Side-chain swaps in a minibinder against RsfS

The binder covers a largely hydrophobic stretch of beta sheet, its flanking loops and a neighbouring helical segment on the ribosomal silencing factor RsfS from Coxiellaceae. It has 78 residues and meets this surface mainly with two helices. All structures and effects on binding described here are plausible estimates from structure prediction, and none has been measured.

Target sequence: MLETAALRDLALKVLDDNKAIDIKDIDVTSLTNVTDRMVVCSATSTRHANALADKLVRAMRDQGIRPLGIEGEEQGEWILVDLVNIVVHIMLPSARQFYDLEKLWRTTEQFRKEHEN

Starting binder sequence: MSKRDRLRLYRLSVKFVREAVRAAAGGKSPEEFTEEQKELLQQAIDILELVWDNGDEIDEEELRERFREIAEEFERRR

Each candidate carries a few swaps in the binder and is compared with the reference, the best design so far, which is initially the starting sequence. Swaps carry forward only when a candidate becomes the reference.

1. With Y10W and E49L, predicted affinity decreases sharply. The binder's Tyr10 lies against target Val34, Met38, Leu80 and His89 and hydrogen-bonds to the histidine. Tryptophan loses that bond and the Leu80 contact, probably because it is bulkier and has no hydroxyl. Binder Leu49 keeps the contact with target Leu104 and adds Thr107, so position 10 is the likelier cause.

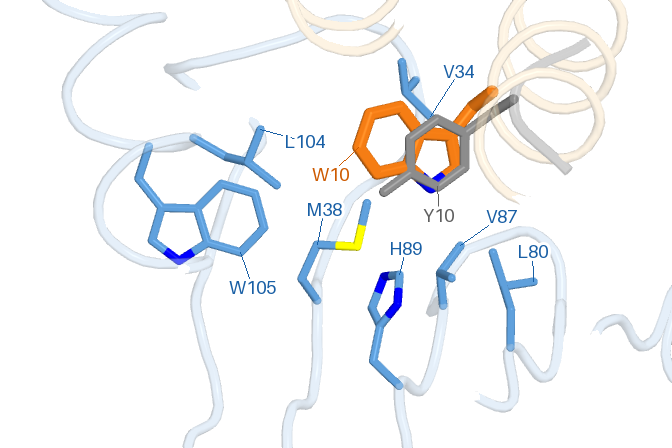
Y10W beside target Val34, Met38, Leu80 and His89, with the old side chain gray, the new one orange and target residues blue. In every panel, a dashed line is a polar contact in that particular model; the discussion ignores those that don't recur across predictions.

2. R6K with K15Y is predicted to impair binding. Arg6, in the binder's first helix, rests on target Asn33 and hydrogen-bonds to its backbone, whereas the shorter lysine only grazes that loop. Binder Tyr15 also gives up most of the contact that lysine makes with target Glu71. Either loss could contribute.

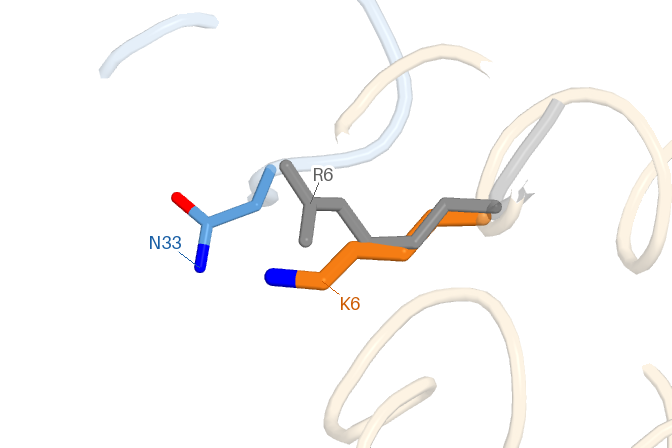
R6K beside target Asn33.

3. The modelled interface deteriorates with L7F and V21I. The binder's Leu7 sits among target Val34, Leu68, Asp82 and Val84; phenylalanine leaves Leu68 and reaches Thr35 and Val87 instead. Binder Ile21 keeps target Tyr99 but loses Phe98. Both swaps remain hydrophobic, which suggests a problem of shape.

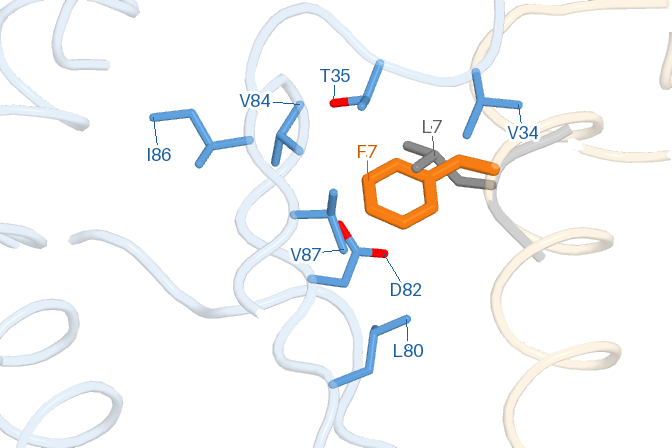
L7F among target Val34, Thr35, Asp82, Val84 and Val87.

4. V21G, R22I and A25R leave predicted affinity essentially unchanged. Glycine at binder position 21 nearly abandons target Phe98 and Tyr99, Ile22 takes over the arginine's contact with target Gln75, and Arg25 forms a new salt bridge with target Glu77. These changes may offset one another, or this end of the first helix may matter little.

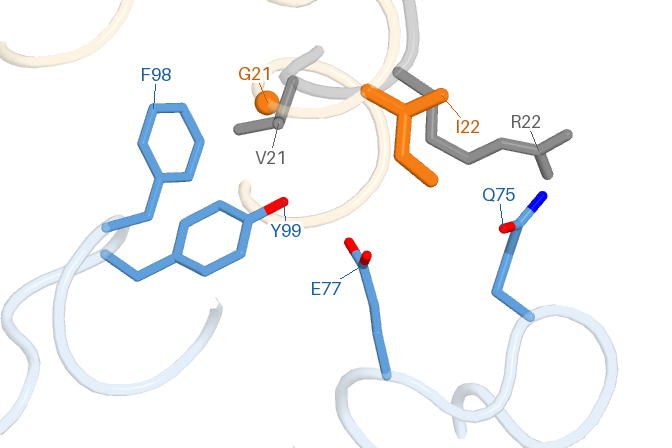
V21G and R22I near target Gln75, Glu77, Phe98 and Tyr99.

5. The candidate with V21G, L41V and W52F is superior by the score and becomes the reference. At the end of the binder's second helix, Phe52 keeps the tryptophan's contacts with target Val28, Thr32, Met38 and Trp105, and its backbone hydrogen bond to Thr32. It gives up Val34 but gains Leu31 and Leu104, so the smaller ring may fit this hydrophobic pocket better. Binder Val41 adds target Tyr99 to Phe98, while Gly21 makes little contact. No swap is tested alone, and all three carry forward.

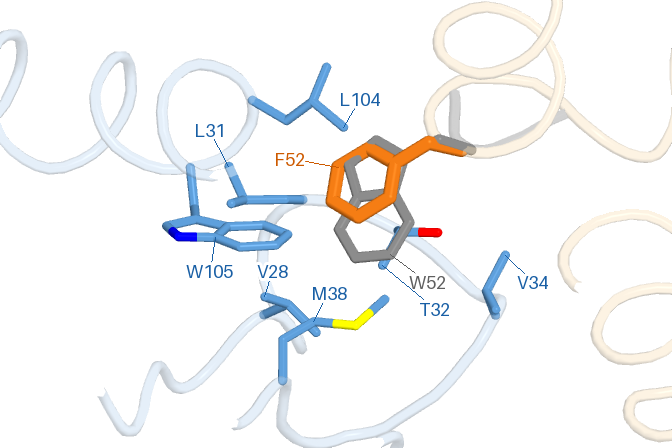
W52F among target Val28, Leu31, Thr32, Met38, Leu104 and Trp105.

6. R18M, K38L and E49S have no clear net effect on predicted binding. Binder Met18 stays against target Gly72 and Trp78 and adds Glu71, but loses the arginine's salt bridge to Glu74 and hydrogen bond to Gln75. Binder Leu38 settles against target Phe98, while Ser49 almost lets go of target Leu104. Neither Arg18's polar contacts nor Glu49 appears indispensable, although the new packing could mask a cost.

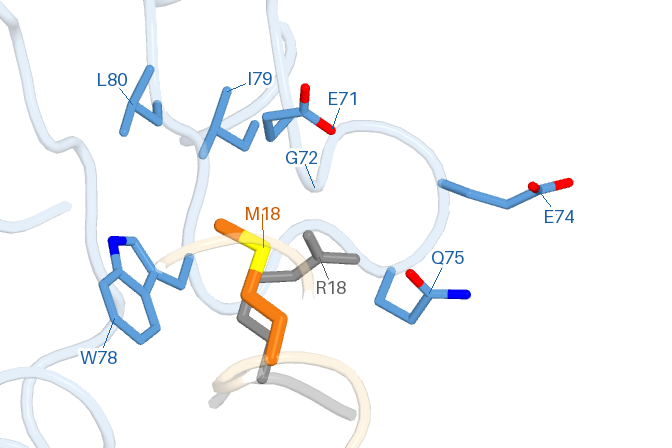
R18M near target Glu71, Gly72, Glu74, Gln75 and Trp78.

7. E49P and F52H are predicted to impair binding severely. The binder's His52 keeps the backbone bond to target Thr32 but loses Val28, Leu31, Met38 and Leu104, as might be expected of a smaller, polar ring in a hydrophobic pocket. Binder Pro49 still touches target Leu104, yet proline cannot donate a backbone hydrogen bond and may also distort the second helix.

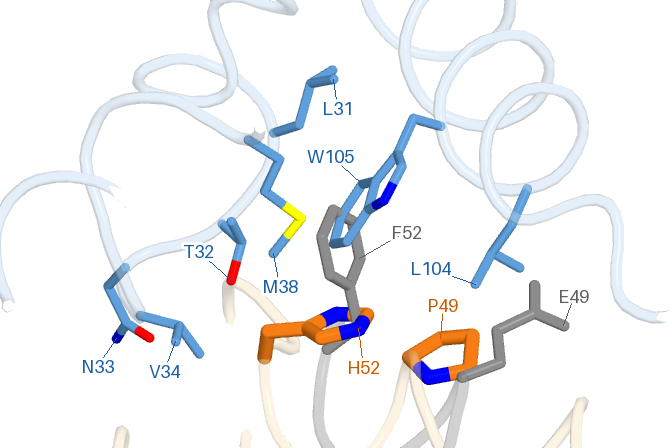
F52H and E49P near target Leu31, Thr32, Met38, Leu104 and Trp105.

8. With K3R and I45M, the modelled interface improves, and this candidate becomes the reference. The binder's Arg3 keeps the lysine's hydrogen bond to target Asn85, trades Val84 for Thr35, and forms a salt bridge with Asp36 that the previous reference lacks. Binder Met45 retains target Tyr99 and extends to Leu101, while the unchanged Leu48 now meets target Leu104. Charge pairing and broader hydrophobic contact are both plausible sources of the gain.

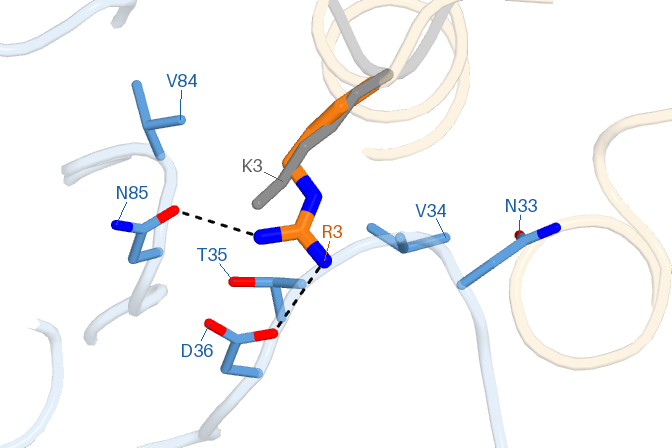
K3R beside target Thr35, Asp36, Val84 and Asn85.

9. L7R, R18W and F52M make a candidate that is far inferior by the score. Binder Met52 touches only Thr32 and Trp105 of the target pocket, suggesting that a flexible chain is a poor substitute for the ring. Binder Arg7 gains a salt bridge with target Asp82, but loses Leu68 and brings charge among valines. Trp18 spreads onto target Glu77 and Tyr99 while losing the hydrogen bond to Gln75. The new contacts evidently do not compensate.

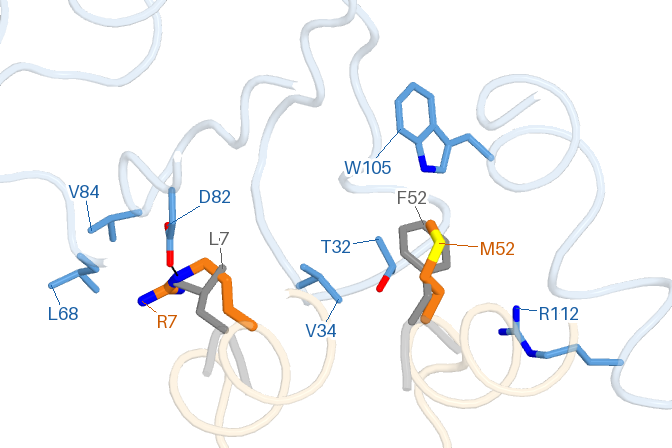
F52M and L7R near target Thr32, Val34, Leu68, Asp82, Val84 and Trp105.

10. The modelled interface holds steady with K15R, F33L and I47L. Binder Arg15 forms a salt bridge with target Glu71, which the lysine only brushes, but solvent may weaken such a pair at the rim. Leu33, in the binder's loop, meets target Phe98 as phenylalanine does, and binder position 47 has no persistent target contact with either residue.

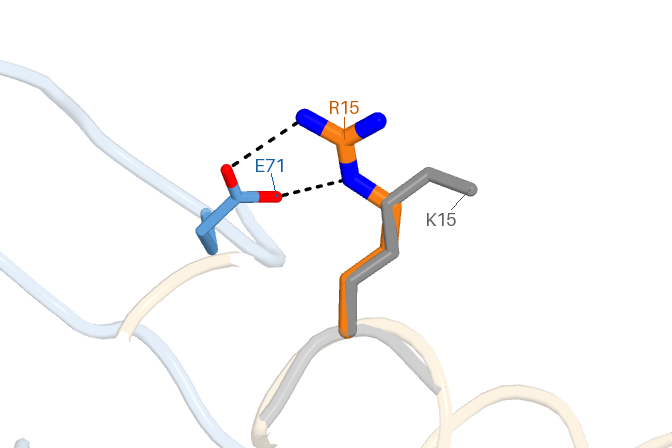
K15R beside target Glu71.

11. For A25R with G55P, predicted affinity stays about level. Binder Arg25 again pairs with target Glu77, and Pro55, in the loop after the second helix, gains a contact with target Val34. Elsewhere, binder Arg11 gains a salt bridge to target Glu71 and Arg18 loses its bond to Gln75. Additions at the periphery seem to yield little.

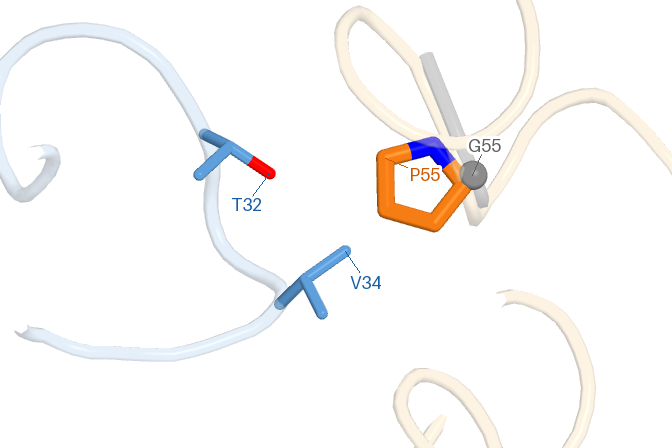
G55P near target Thr32 and Val34.

12. Predicted affinity decreases steeply with R3W, F33Y and F52V. Binder Val52 retains only target Thr32, presumably being too short to fill the pocket. Binder Trp3 rests on target Val84 but forfeits the salt bridge to Asp36 and the hydrogen bond to Asn85. Tyr33 preserves the contact with target Phe98, making it the least likely cause.

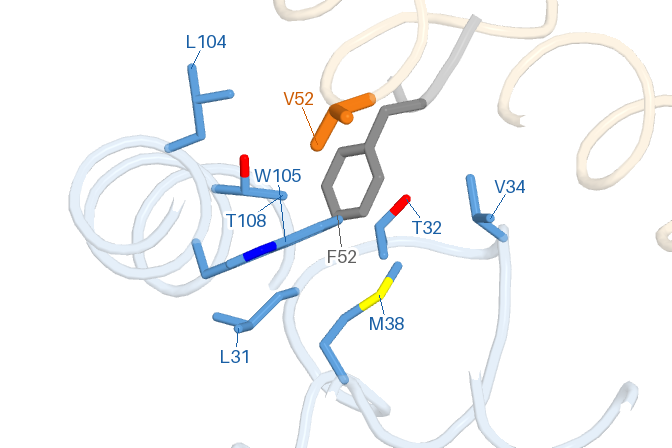
F52V near target Leu31, Thr32, Met38, Leu104 and Trp105.

13. Under L7N, R11I and K38M, the modelled interface deteriorates greatly. Binder Asn7 hydrogen-bonds to target Asp82 and the Val84 backbone, but sheds the leucine's hydrophobic packing. Binder Ile11 loses the arginine's salt bridge to Asp82 and its reach to Leu68 and Gly69. The binder's Met38 gains target Phe98, apparently too little to offset this weakened hold on the sheet.

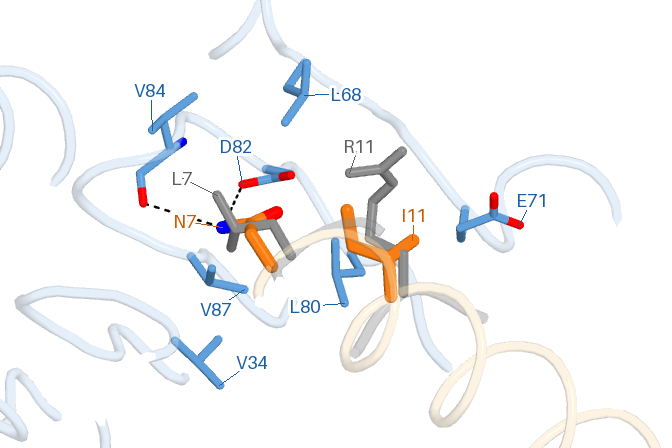
L7N and R11I near target Val34, Leu68, Glu71, Leu80, Asp82 and Val84.

14. The combination of R18N, R22T and M45Q is inferior by the score. Binder Asn18 bonds to the backbone of target Trp78 but loses Gly72 and Gln75, and Thr22 scarcely reaches Gln75. Binder Gln45 bonds to the backbone of target Tyr99 while losing Leu101. Since positions 18 and 22 tolerate other swaps in earlier candidates, placing a polar group at position 45 is a reasonable, unproven explanation.

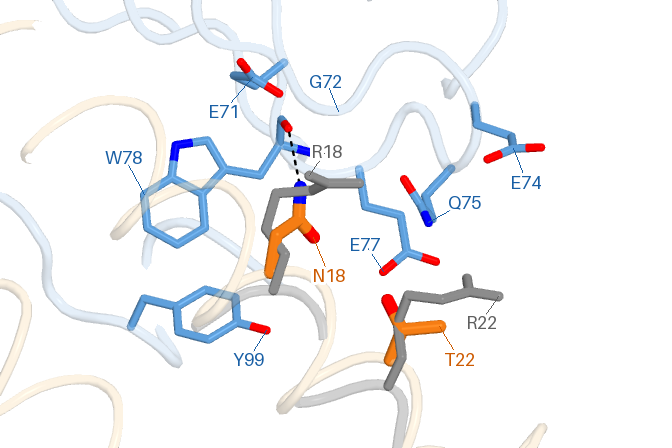
R18N and R22T near target Gly72, Gln75, Trp78 and Tyr99.

15. V14L and E49D bring a large decrease in predicted affinity. The contacts do not explain it: binder position 14 still meets target Trp78 and Leu80, and position 49 still meets target Leu104. Leucine may crowd a space suited to valine, and aspartate is less favourable in a helix than glutamate, but both ideas are conjecture.

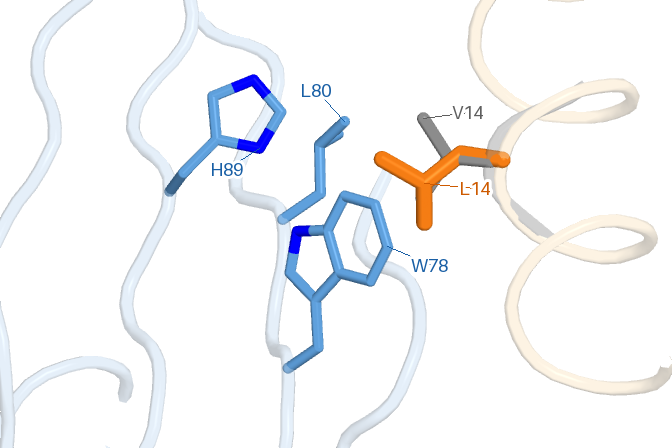
V14L beside target Trp78, Leu80 and His89.

16. Together, R3K, V41I and F52W are predicted to impair binding. Binder Lys3 keeps all the arginine's contacts, so either basic residue appears able to serve target Asp36 and Asn85. Binder Ile41 loses target Tyr99, and Trp52 loses target Leu31 and Trp105. The unchanged Leu7 also loses target Val34 and Leu68, hinting that the bulkier residues shift the whole binder.

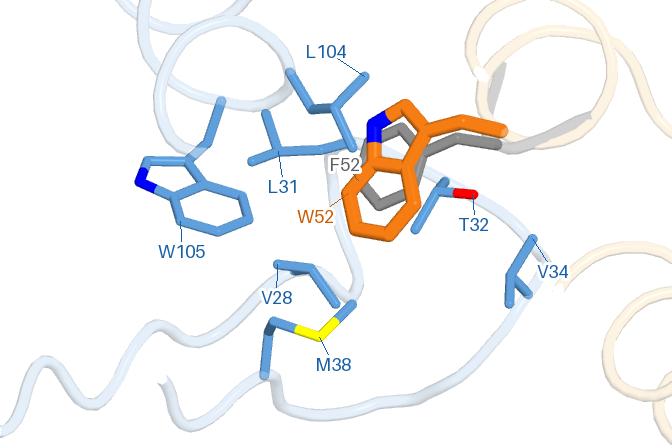
F52W among target Val28, Leu31, Thr32, Met38, Leu104 and Trp105.

17. G21V and F52W lead to a decrease in predicted affinity. Binder Val21 regains target Tyr99, and Trp52 adds a hydrogen bond to the backbone of target Leu104. However, Trp52 again misses Leu31, and binder Leu7 again loses target Leu68. The pattern shared with candidate 16 supports phenylalanine over tryptophan here, although neither candidate isolates the swap.

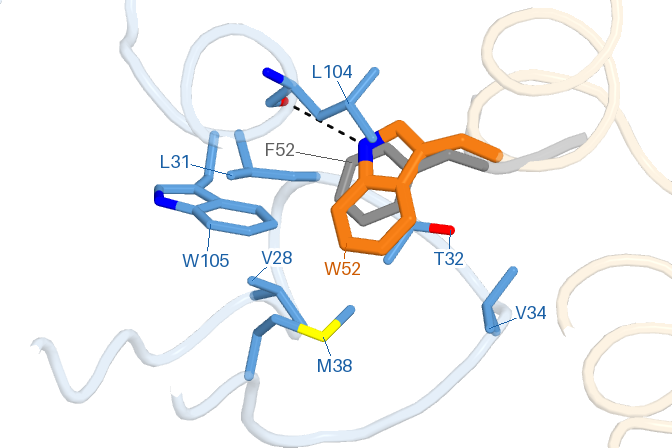
F52W beside target Leu31, Thr32, Met38, Leu104 and Trp105.

18. Y10K and P30G render the candidate markedly inferior by the score. The binder can no longer be placed reliably on the target, so its new contacts are unknown. Lysine would put a charge where binder Tyr10 meets target Val34, Met38, Leu80 and His89. Glycine would remove Pro30's contact with target Phe98 and could loosen the binder's loop. Candidate 1 points toward Tyr10 as the more important loss.

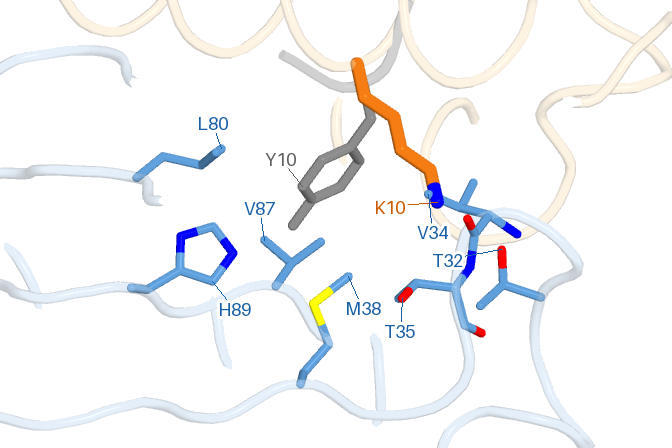
Y10K, with the variant laid onto the earlier design's pose, near target Val34, Met38, Leu80 and His89.

19. With K15R and V17A, predicted binding is much as before. Binder Arg15 again pairs with target Glu71, while Ala17 keeps only a faint contact with target Trp78 and Tyr99. Binder Met45 now touches Trp78 and may partly cover for the missing valine.

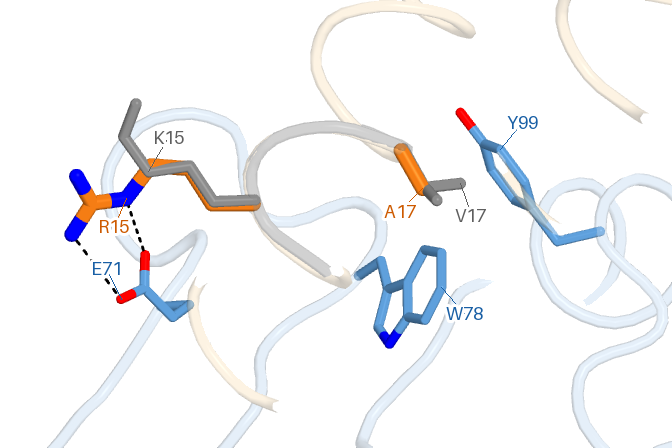
V17A and K15R near target Glu71, Trp78 and Tyr99.

The best design overall is candidate 8, which differs from the start by K3R, V21G, L41V, I45M and W52F. Its modelled interface is confidently placed and far superior to the starting one.

Final binder sequence: MSRRDRLRLYRLSVKFVREAGRAAAGGKSPEEFTEEQKELVQQAMDILELVFDNGDEIDEEELRERFREIAEEFERRR

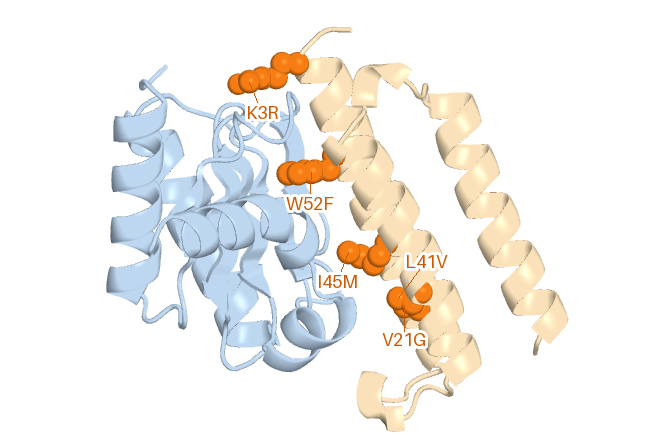
The final complex, with the target pale blue, the binder pale orange and the side chains that differ from the start as orange spheres.

Because the swaps come in groups, preferences at single positions remain inferences. The predictions favour two aromatic anchors on the binder: Tyr10, lying on target Met38 and Leu80 and bonded to His89, and Phe52, filling the pocket of target Val28, Leu31, Met38, Leu104 and Trp105. Along the sheet, they favour compact hydrophobic residues at binder positions 7 and 14 (leucine and valine), Arg11 opposite target Asp82, Arg6 at the Asn33 backbone, and a basic residue at position 3 for Asp36. Binder Val41 and Met45 suit the nonpolar patch of target Phe98, Tyr99 and Leu101.

The predictions disfavour replacing Tyr10, putting smaller, polar or bulkier residues at position 52, and making positions 7 or 45 polar. Leu14, and proline or aspartate at position 49, also warrant caution. Binder positions 15, 17, 25 and 33 appear more permissive, and extra salt bridges to target Glu71 or Glu77 bring no clear predicted gain.